# Substitutions in a nanobody against a DUF5329 family protein

Target, a DUF5329 family protein from Desulfocapsaceae: MKVFLLSLIFFATTTTNLAASENRANEEIDYLLNYISESGCTFIRNGKEYPSTKAAEHLQYKYGKVKNRIPDADTFIAKIASASSITRKQYEVQCGDERLPSGKWLKDALESFRLESRHS

Starting nanobody, numbered sequentially along the chain: QVQLQESGGGLVQAGGSLRLSCAASGRTLGLYNIGWFRQAPGKEREFVATIRWISGKTYYTDSVKGRFTISRDNAKNTVYLQMNSLKPDDTAVYYCAAARLGSSKITEPSEADYWGQGTQVTVSS

All structures and substitution effects here come from computational predictions, not measurements.

## 1. L31E/G102E/S103R

L31E/G102E/S103R is predicted to impair binding severely. In the starting nanobody, L31 in CDR1 rests against target Y35, E38 and S39. In CDR3, G102 forms a backbone hydrogen bond with target S39, and S103 grazes target G96. The candidate cannot be placed reliably, perhaps partly because it brings negative charge near target E38.

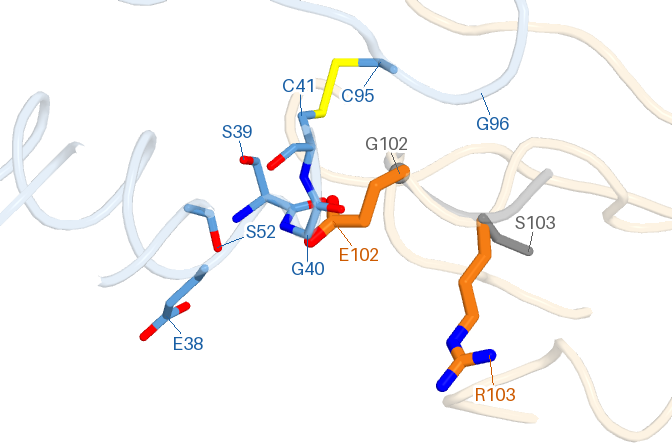
G102E/S103R overlaid on the earlier pose, with old side chains gray, new ones orange and target residues, including E38, S39 and G96, blue. In every panel, a dashed line is a polar contact in that particular model; the text follows the consensus of the predictions, so the two can differ.

## 2. S55Y/L101V/G102L

S55Y/L101V/G102L is expected to give a much weaker binder, so the starting design stays. There, S55 in CDR2 hydrogen-bonds to target E98, and L101 in CDR3 lies against target C95 and W105. No dependable complex emerges after the change. Valine may have too little reach, or leucine may crowd the backbone contact with target S39.

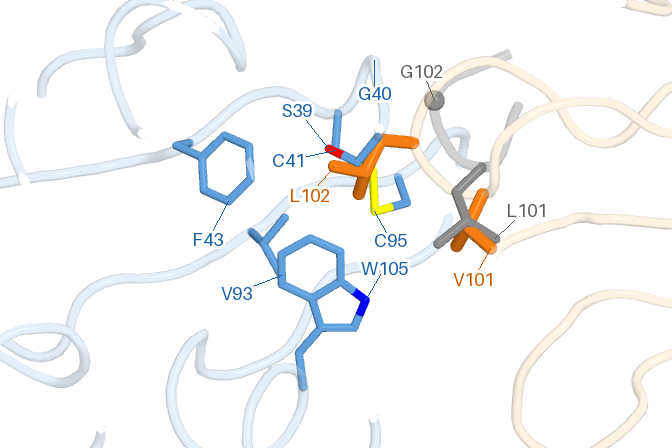
L101V/G102L overlaid on the earlier pose, near target S39, C95 and W105.

## 3. G30S/L31F/K105N

G30S/L31F/K105N is predicted to improve binding and becomes the best design so far. Binder S30 keeps glycine's backbone hydrogen bond to target Y35. F31 now meets target Y31 and Y35, plausibly a good setting for an aromatic ring, while binder position 105 makes no lasting contact before or after.

Binder T28 trades its packing against those tyrosines for a hydrogen bond to target Y31 and contact with E116, and binder Y59 loses its bond to target D97. This comparison cannot credit any one substitution.

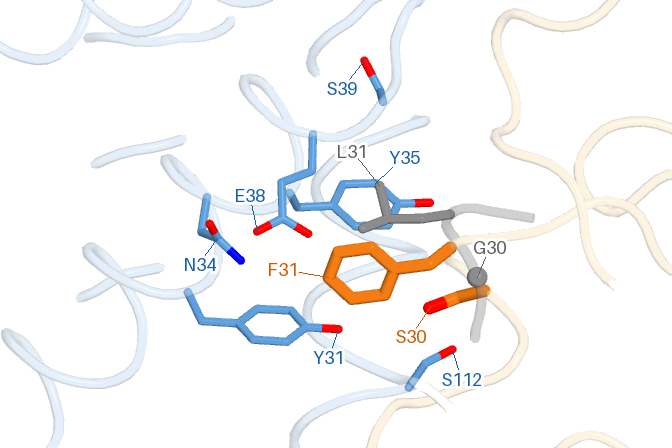
G30S/L31F beside target Y31, Y35 and E38.

## 4. R52H

R52H is predicted to be highly damaging and is dropped. In CDR2, R52 forms salt bridges with target D97 and E98 and hydrogen-bonds to the backbone of target C95. With histidine, the binding mode is uncertain. Shorter and mostly neutral, it probably cannot replace arginine at this acidic patch.

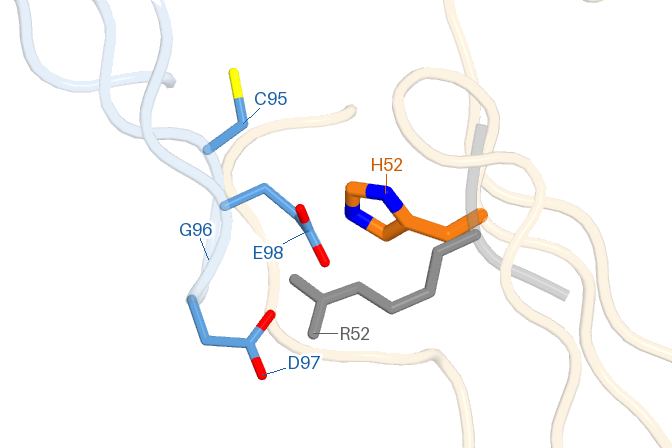
R52H beside target C95, D97 and E98.

## 5. S30L/I54L/S104R

S30L/I54L/S104R is predicted to weaken binding greatly. In the best design so far, S30 bonds to target Y35, I54 in CDR2 nestles among target C95, E98, L100 and W105, and S104 in CDR3 skims target G96. The candidate has no reliable placement. Added bulk or leucine's different branching could be responsible.

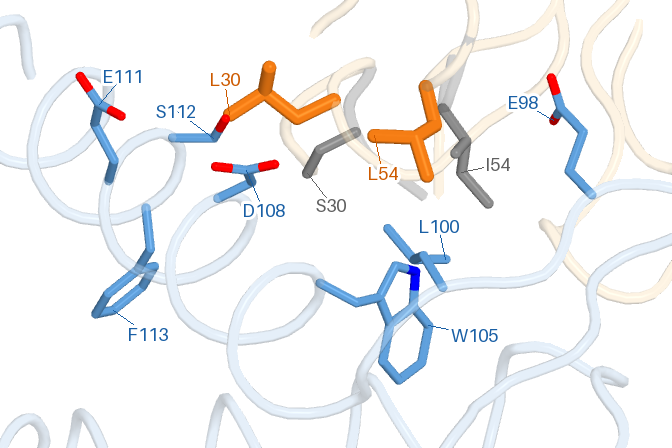
S30L/I54L overlaid on the earlier pose, near target L100, W105 and S112.

## 6. R52Y/I54L/G102V

A far weaker binder is expected from R52Y/I54L/G102V, and its contacts cannot be assigned. Tyrosine lacks the charge that pairs binder R52 with target D97 and E98, leucine reshapes the contact with target W105, and valine adds bulk beside target S39. Given candidate 4, losing the arginine may be enough to explain this.

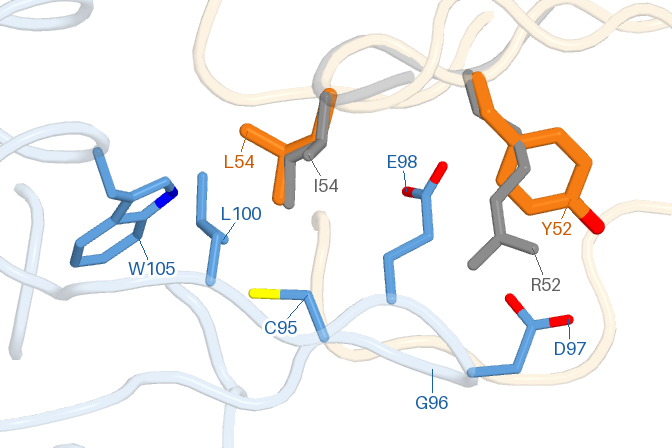
R52Y/I54L overlaid on the earlier pose, near target D97, E98 and W105.

## 7. R27Y

R27Y is predicted to weaken binding and is not kept. R27 in CDR1 forms a salt bridge with target E38, whereas tyrosine finds no consistent partner. The charge pair appears useful, though losing it costs less than replacing binder R52.

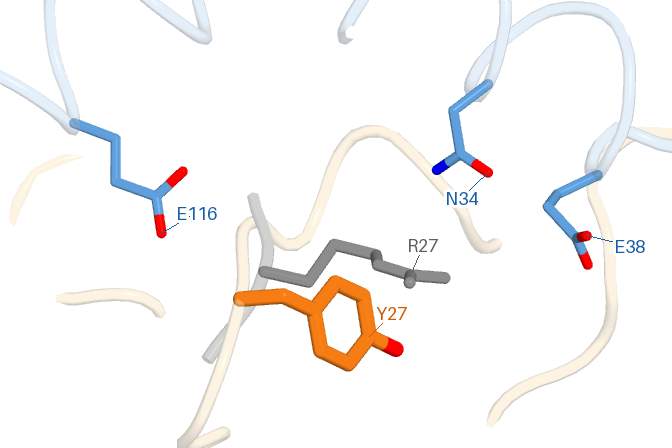
R27Y with target N34, E38 and E116.

## 8. R27Y/F31V/R100H

R27Y/F31V/R100H is predicted to impair binding heavily, leaving candidate 3 in place. No trustworthy arrangement is found. Besides removing the partner of target E38, the candidate shrinks the side chain facing target Y31 and Y35, which may deepen the loss. R100 in CDR3 only brushes target E38, S39 and G40, but its charge could also matter.

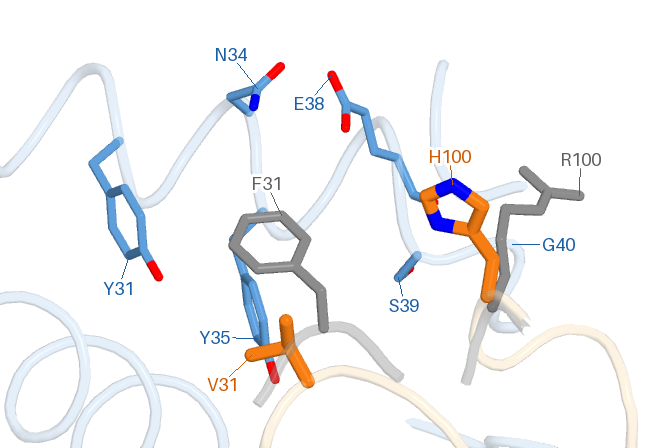
F31V/R100H overlaid on the earlier pose, near target Y31, Y35 and E38.

## 9. I34M

I34M is predicted to be advantageous and is carried forward. Neither isoleucine nor methionine at this CDR1 position touches the target consistently, so direct contacts do not explain the gain. The position usually points into a nanobody's core, where methionine might adjust how the loop sits.

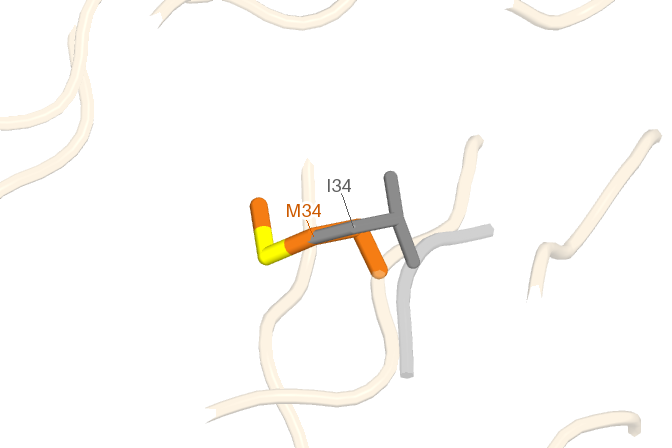
I34M, with no target residue close enough to draw.

## 10. F31L

Restoring the original leucine with F31L is predicted to weaken binding sharply, so phenylalanine stays. Binder F31 lies against target Y31, Y35 and E38, while leucine keeps only the latter two. Binder L101 also loses contact with target Y35, and gains elsewhere, including a hydrogen bond from binder W53 to that tyrosine, do not compensate. Tested alone, this reversal suggests that the ring's broader surface matters.

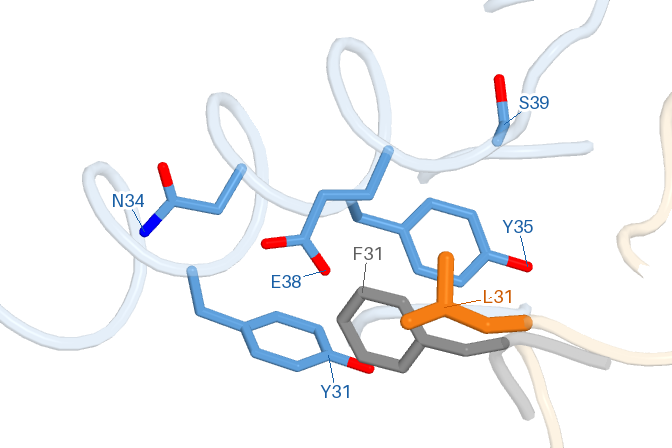
F31L beside target Y31, Y35 and E38.

## 11. S55N/L101N/S104E

S55N/L101N/S104E is predicted to be very damaging. In the best design so far, S55 hydrogen-bonds to target E98, and L101 sits against target Y35, C95 and W105. The new contacts are unresolved. Polar asparagine may suit that largely nonpolar patch poorly, and binder E104 could be repelled by the acidic residues following target G96.

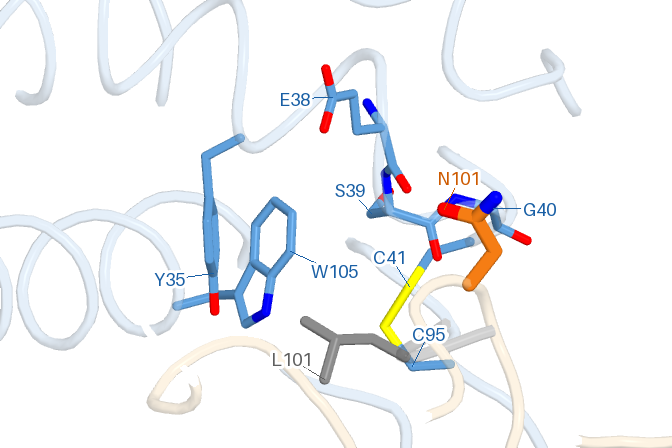
L101N overlaid on the earlier pose, near target Y35, C95 and W105.

## 12. I106K/T107P/D113K

I106K/T107P/D113K is predicted to strengthen binding, and all three substitutions are kept. None of these CDR3 positions holds a target contact before or after, yet the interface shifts. Binder F31 gains target N34, I54 leaves target C95 for Y35 and D108, and binder S30 loses its backbone bond to target Y35.

Proline may constrain the loop, and added positive charge may complement the acidic site, but their effects cannot be separated.

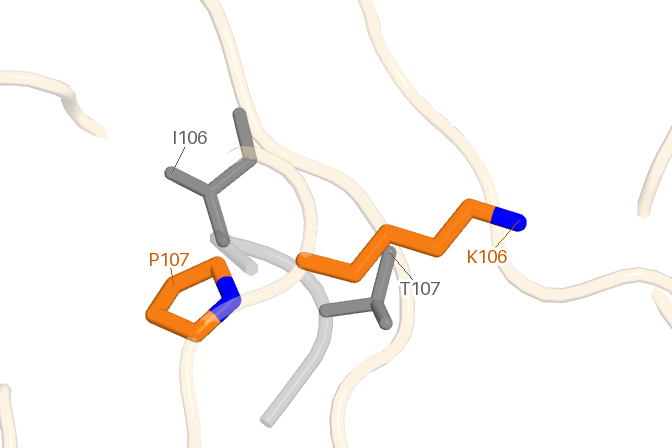
I106K/T107P, with no target residue close enough to draw.

## 13. I54V/S55F/L101A

With I54V/S55F/L101A, the nanobody is expected to be a much weaker binder. Binder I54 packs against target Y35, D108, A109 and S112, and binder L101 against target Y35 and S39. Their smaller replacements make only glancing contacts. F55 gains packing against target E98 and L100, apparently too little to compensate, and binder N105 loses a hydrogen bond to target D97.

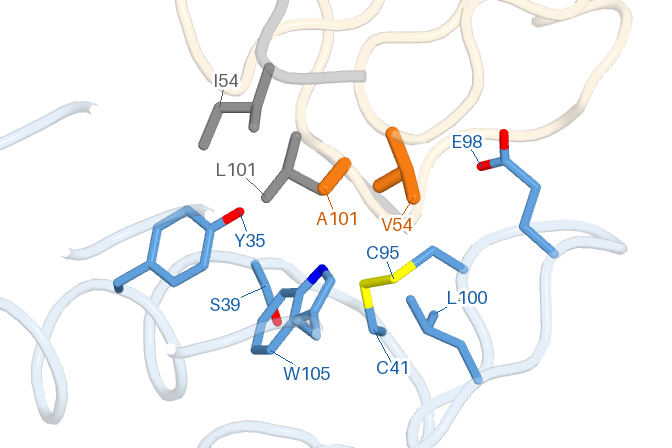
I54V/L101A with target Y35, S39, C95 and W105.

## 14. I54Q/K57N/G102M

I54Q/K57N/G102M is predicted to impair binding greatly, with no clear docking position. Glutamine puts a polar group where binder I54 meets target Y35 and A109, and methionine may obstruct the backbone approach to target S39. K57 in CDR2 has no stable contact to lose.

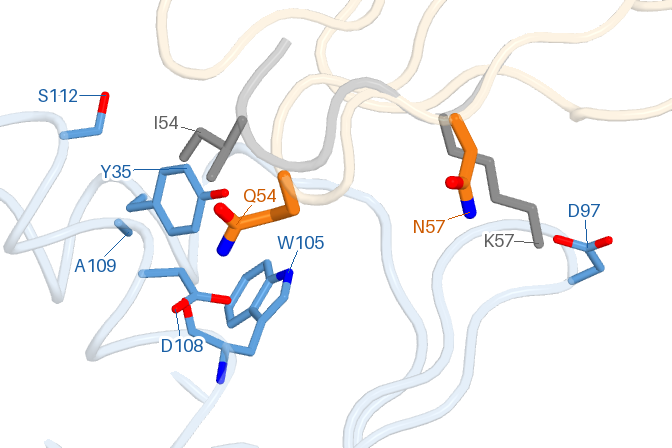
I54Q/K57N overlaid on the earlier pose, near target Y35, D108 and A109.

## 15. R27D/Y59R/N105H

R27D/Y59R/N105H is predicted to be severely damaging. In the best design so far, R27 pairs with target E38, while binder Y59 and N105 hydrogen-bond to target D97. The candidate's geometry is uncertain. Aspartate probably repels target E38, and the other substitutions may disturb the bonds to D97 despite arginine's favorable charge.

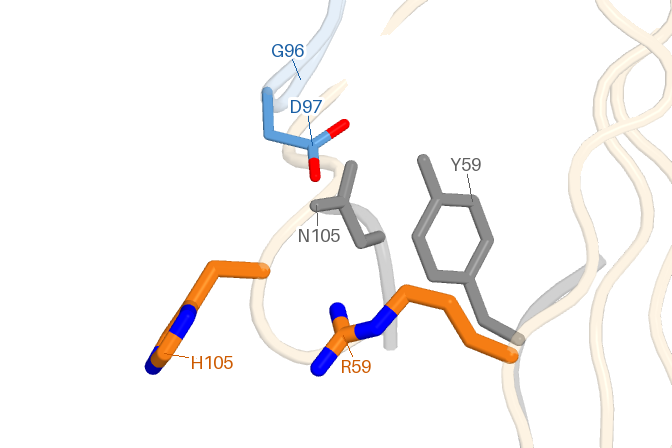
Y59R/N105H overlaid on the earlier pose, near target G96 and D97.

## 16. S30G/R100G/L101A

S30G/R100G/L101A is expected to yield a far weaker binder and is set aside. It removes the hydroxyl of binder S30, by now bonded to target Y31, the charge of binder R100 near target E38, and the leucine that meets target Y35 and S39. No convincing complex results, possibly through lost packing and looser loops.

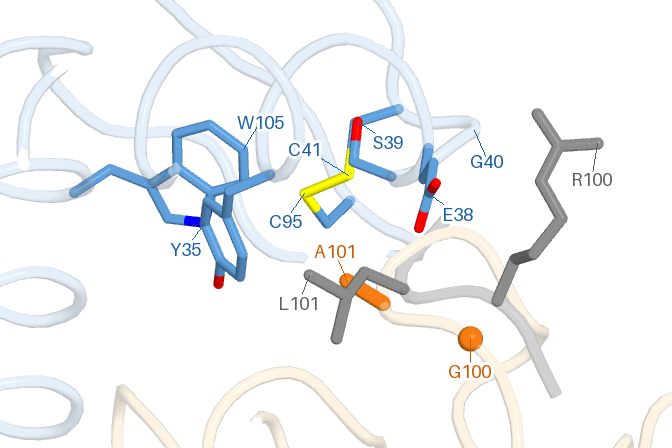
R100G/L101A with target Y35, E38 and S39.

## The resulting design and what the predictions favor

Candidate 12 is the best overall. It carries G30S/L31F/I34M/K105N/I106K/T107P/D113K and is expected to be a much stronger binder than the starting nanobody, with a confidently modelled interface.

Final sequence: QVQLQESGGGLVQAGGSLRLSCAASGRTLSFYNMGWFRQAPGKEREFVATIRWISGKTYYTDSVKGRFTISRDNAKNTVYLQMNSLKPDDTAVYYCAAARLGSSNKPEPSEAKYWGQGTQVTVSS

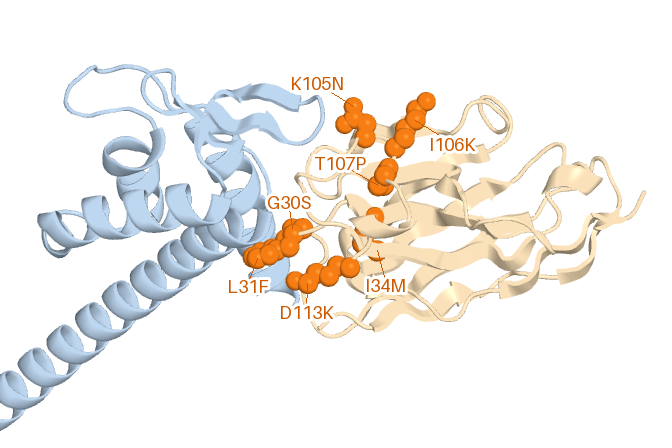
The final complex, with the target pale blue, the binder pale orange and side chains that differ from the start as orange spheres.

Against the target's helices, the predictions favor an aromatic ring at binder position 31, spanning target Y31 and Y35, supported by the aliphatic side chains of binder I54 and L101. They also favor arginines at binder positions 27 and 52, paired with target E38 and E98. Single substitutions support F31, R27, R52 and the noncontacting M34. The other preferences rest on contacts and combined changes.

Hydrogen bonds complete the modelled interface: binder T28 to target E116, S30 to target Y31, Y59 and N105 to target D97, and the backbones of L101 and G102 to target S39.

The predictions argue against replacing either arginine, shrinking the packing residues or making them polar, enlarging binder G102, or adding acidic residues near the target's carboxylates. Positions outside the interface, in contrast, can offer room for predicted gains.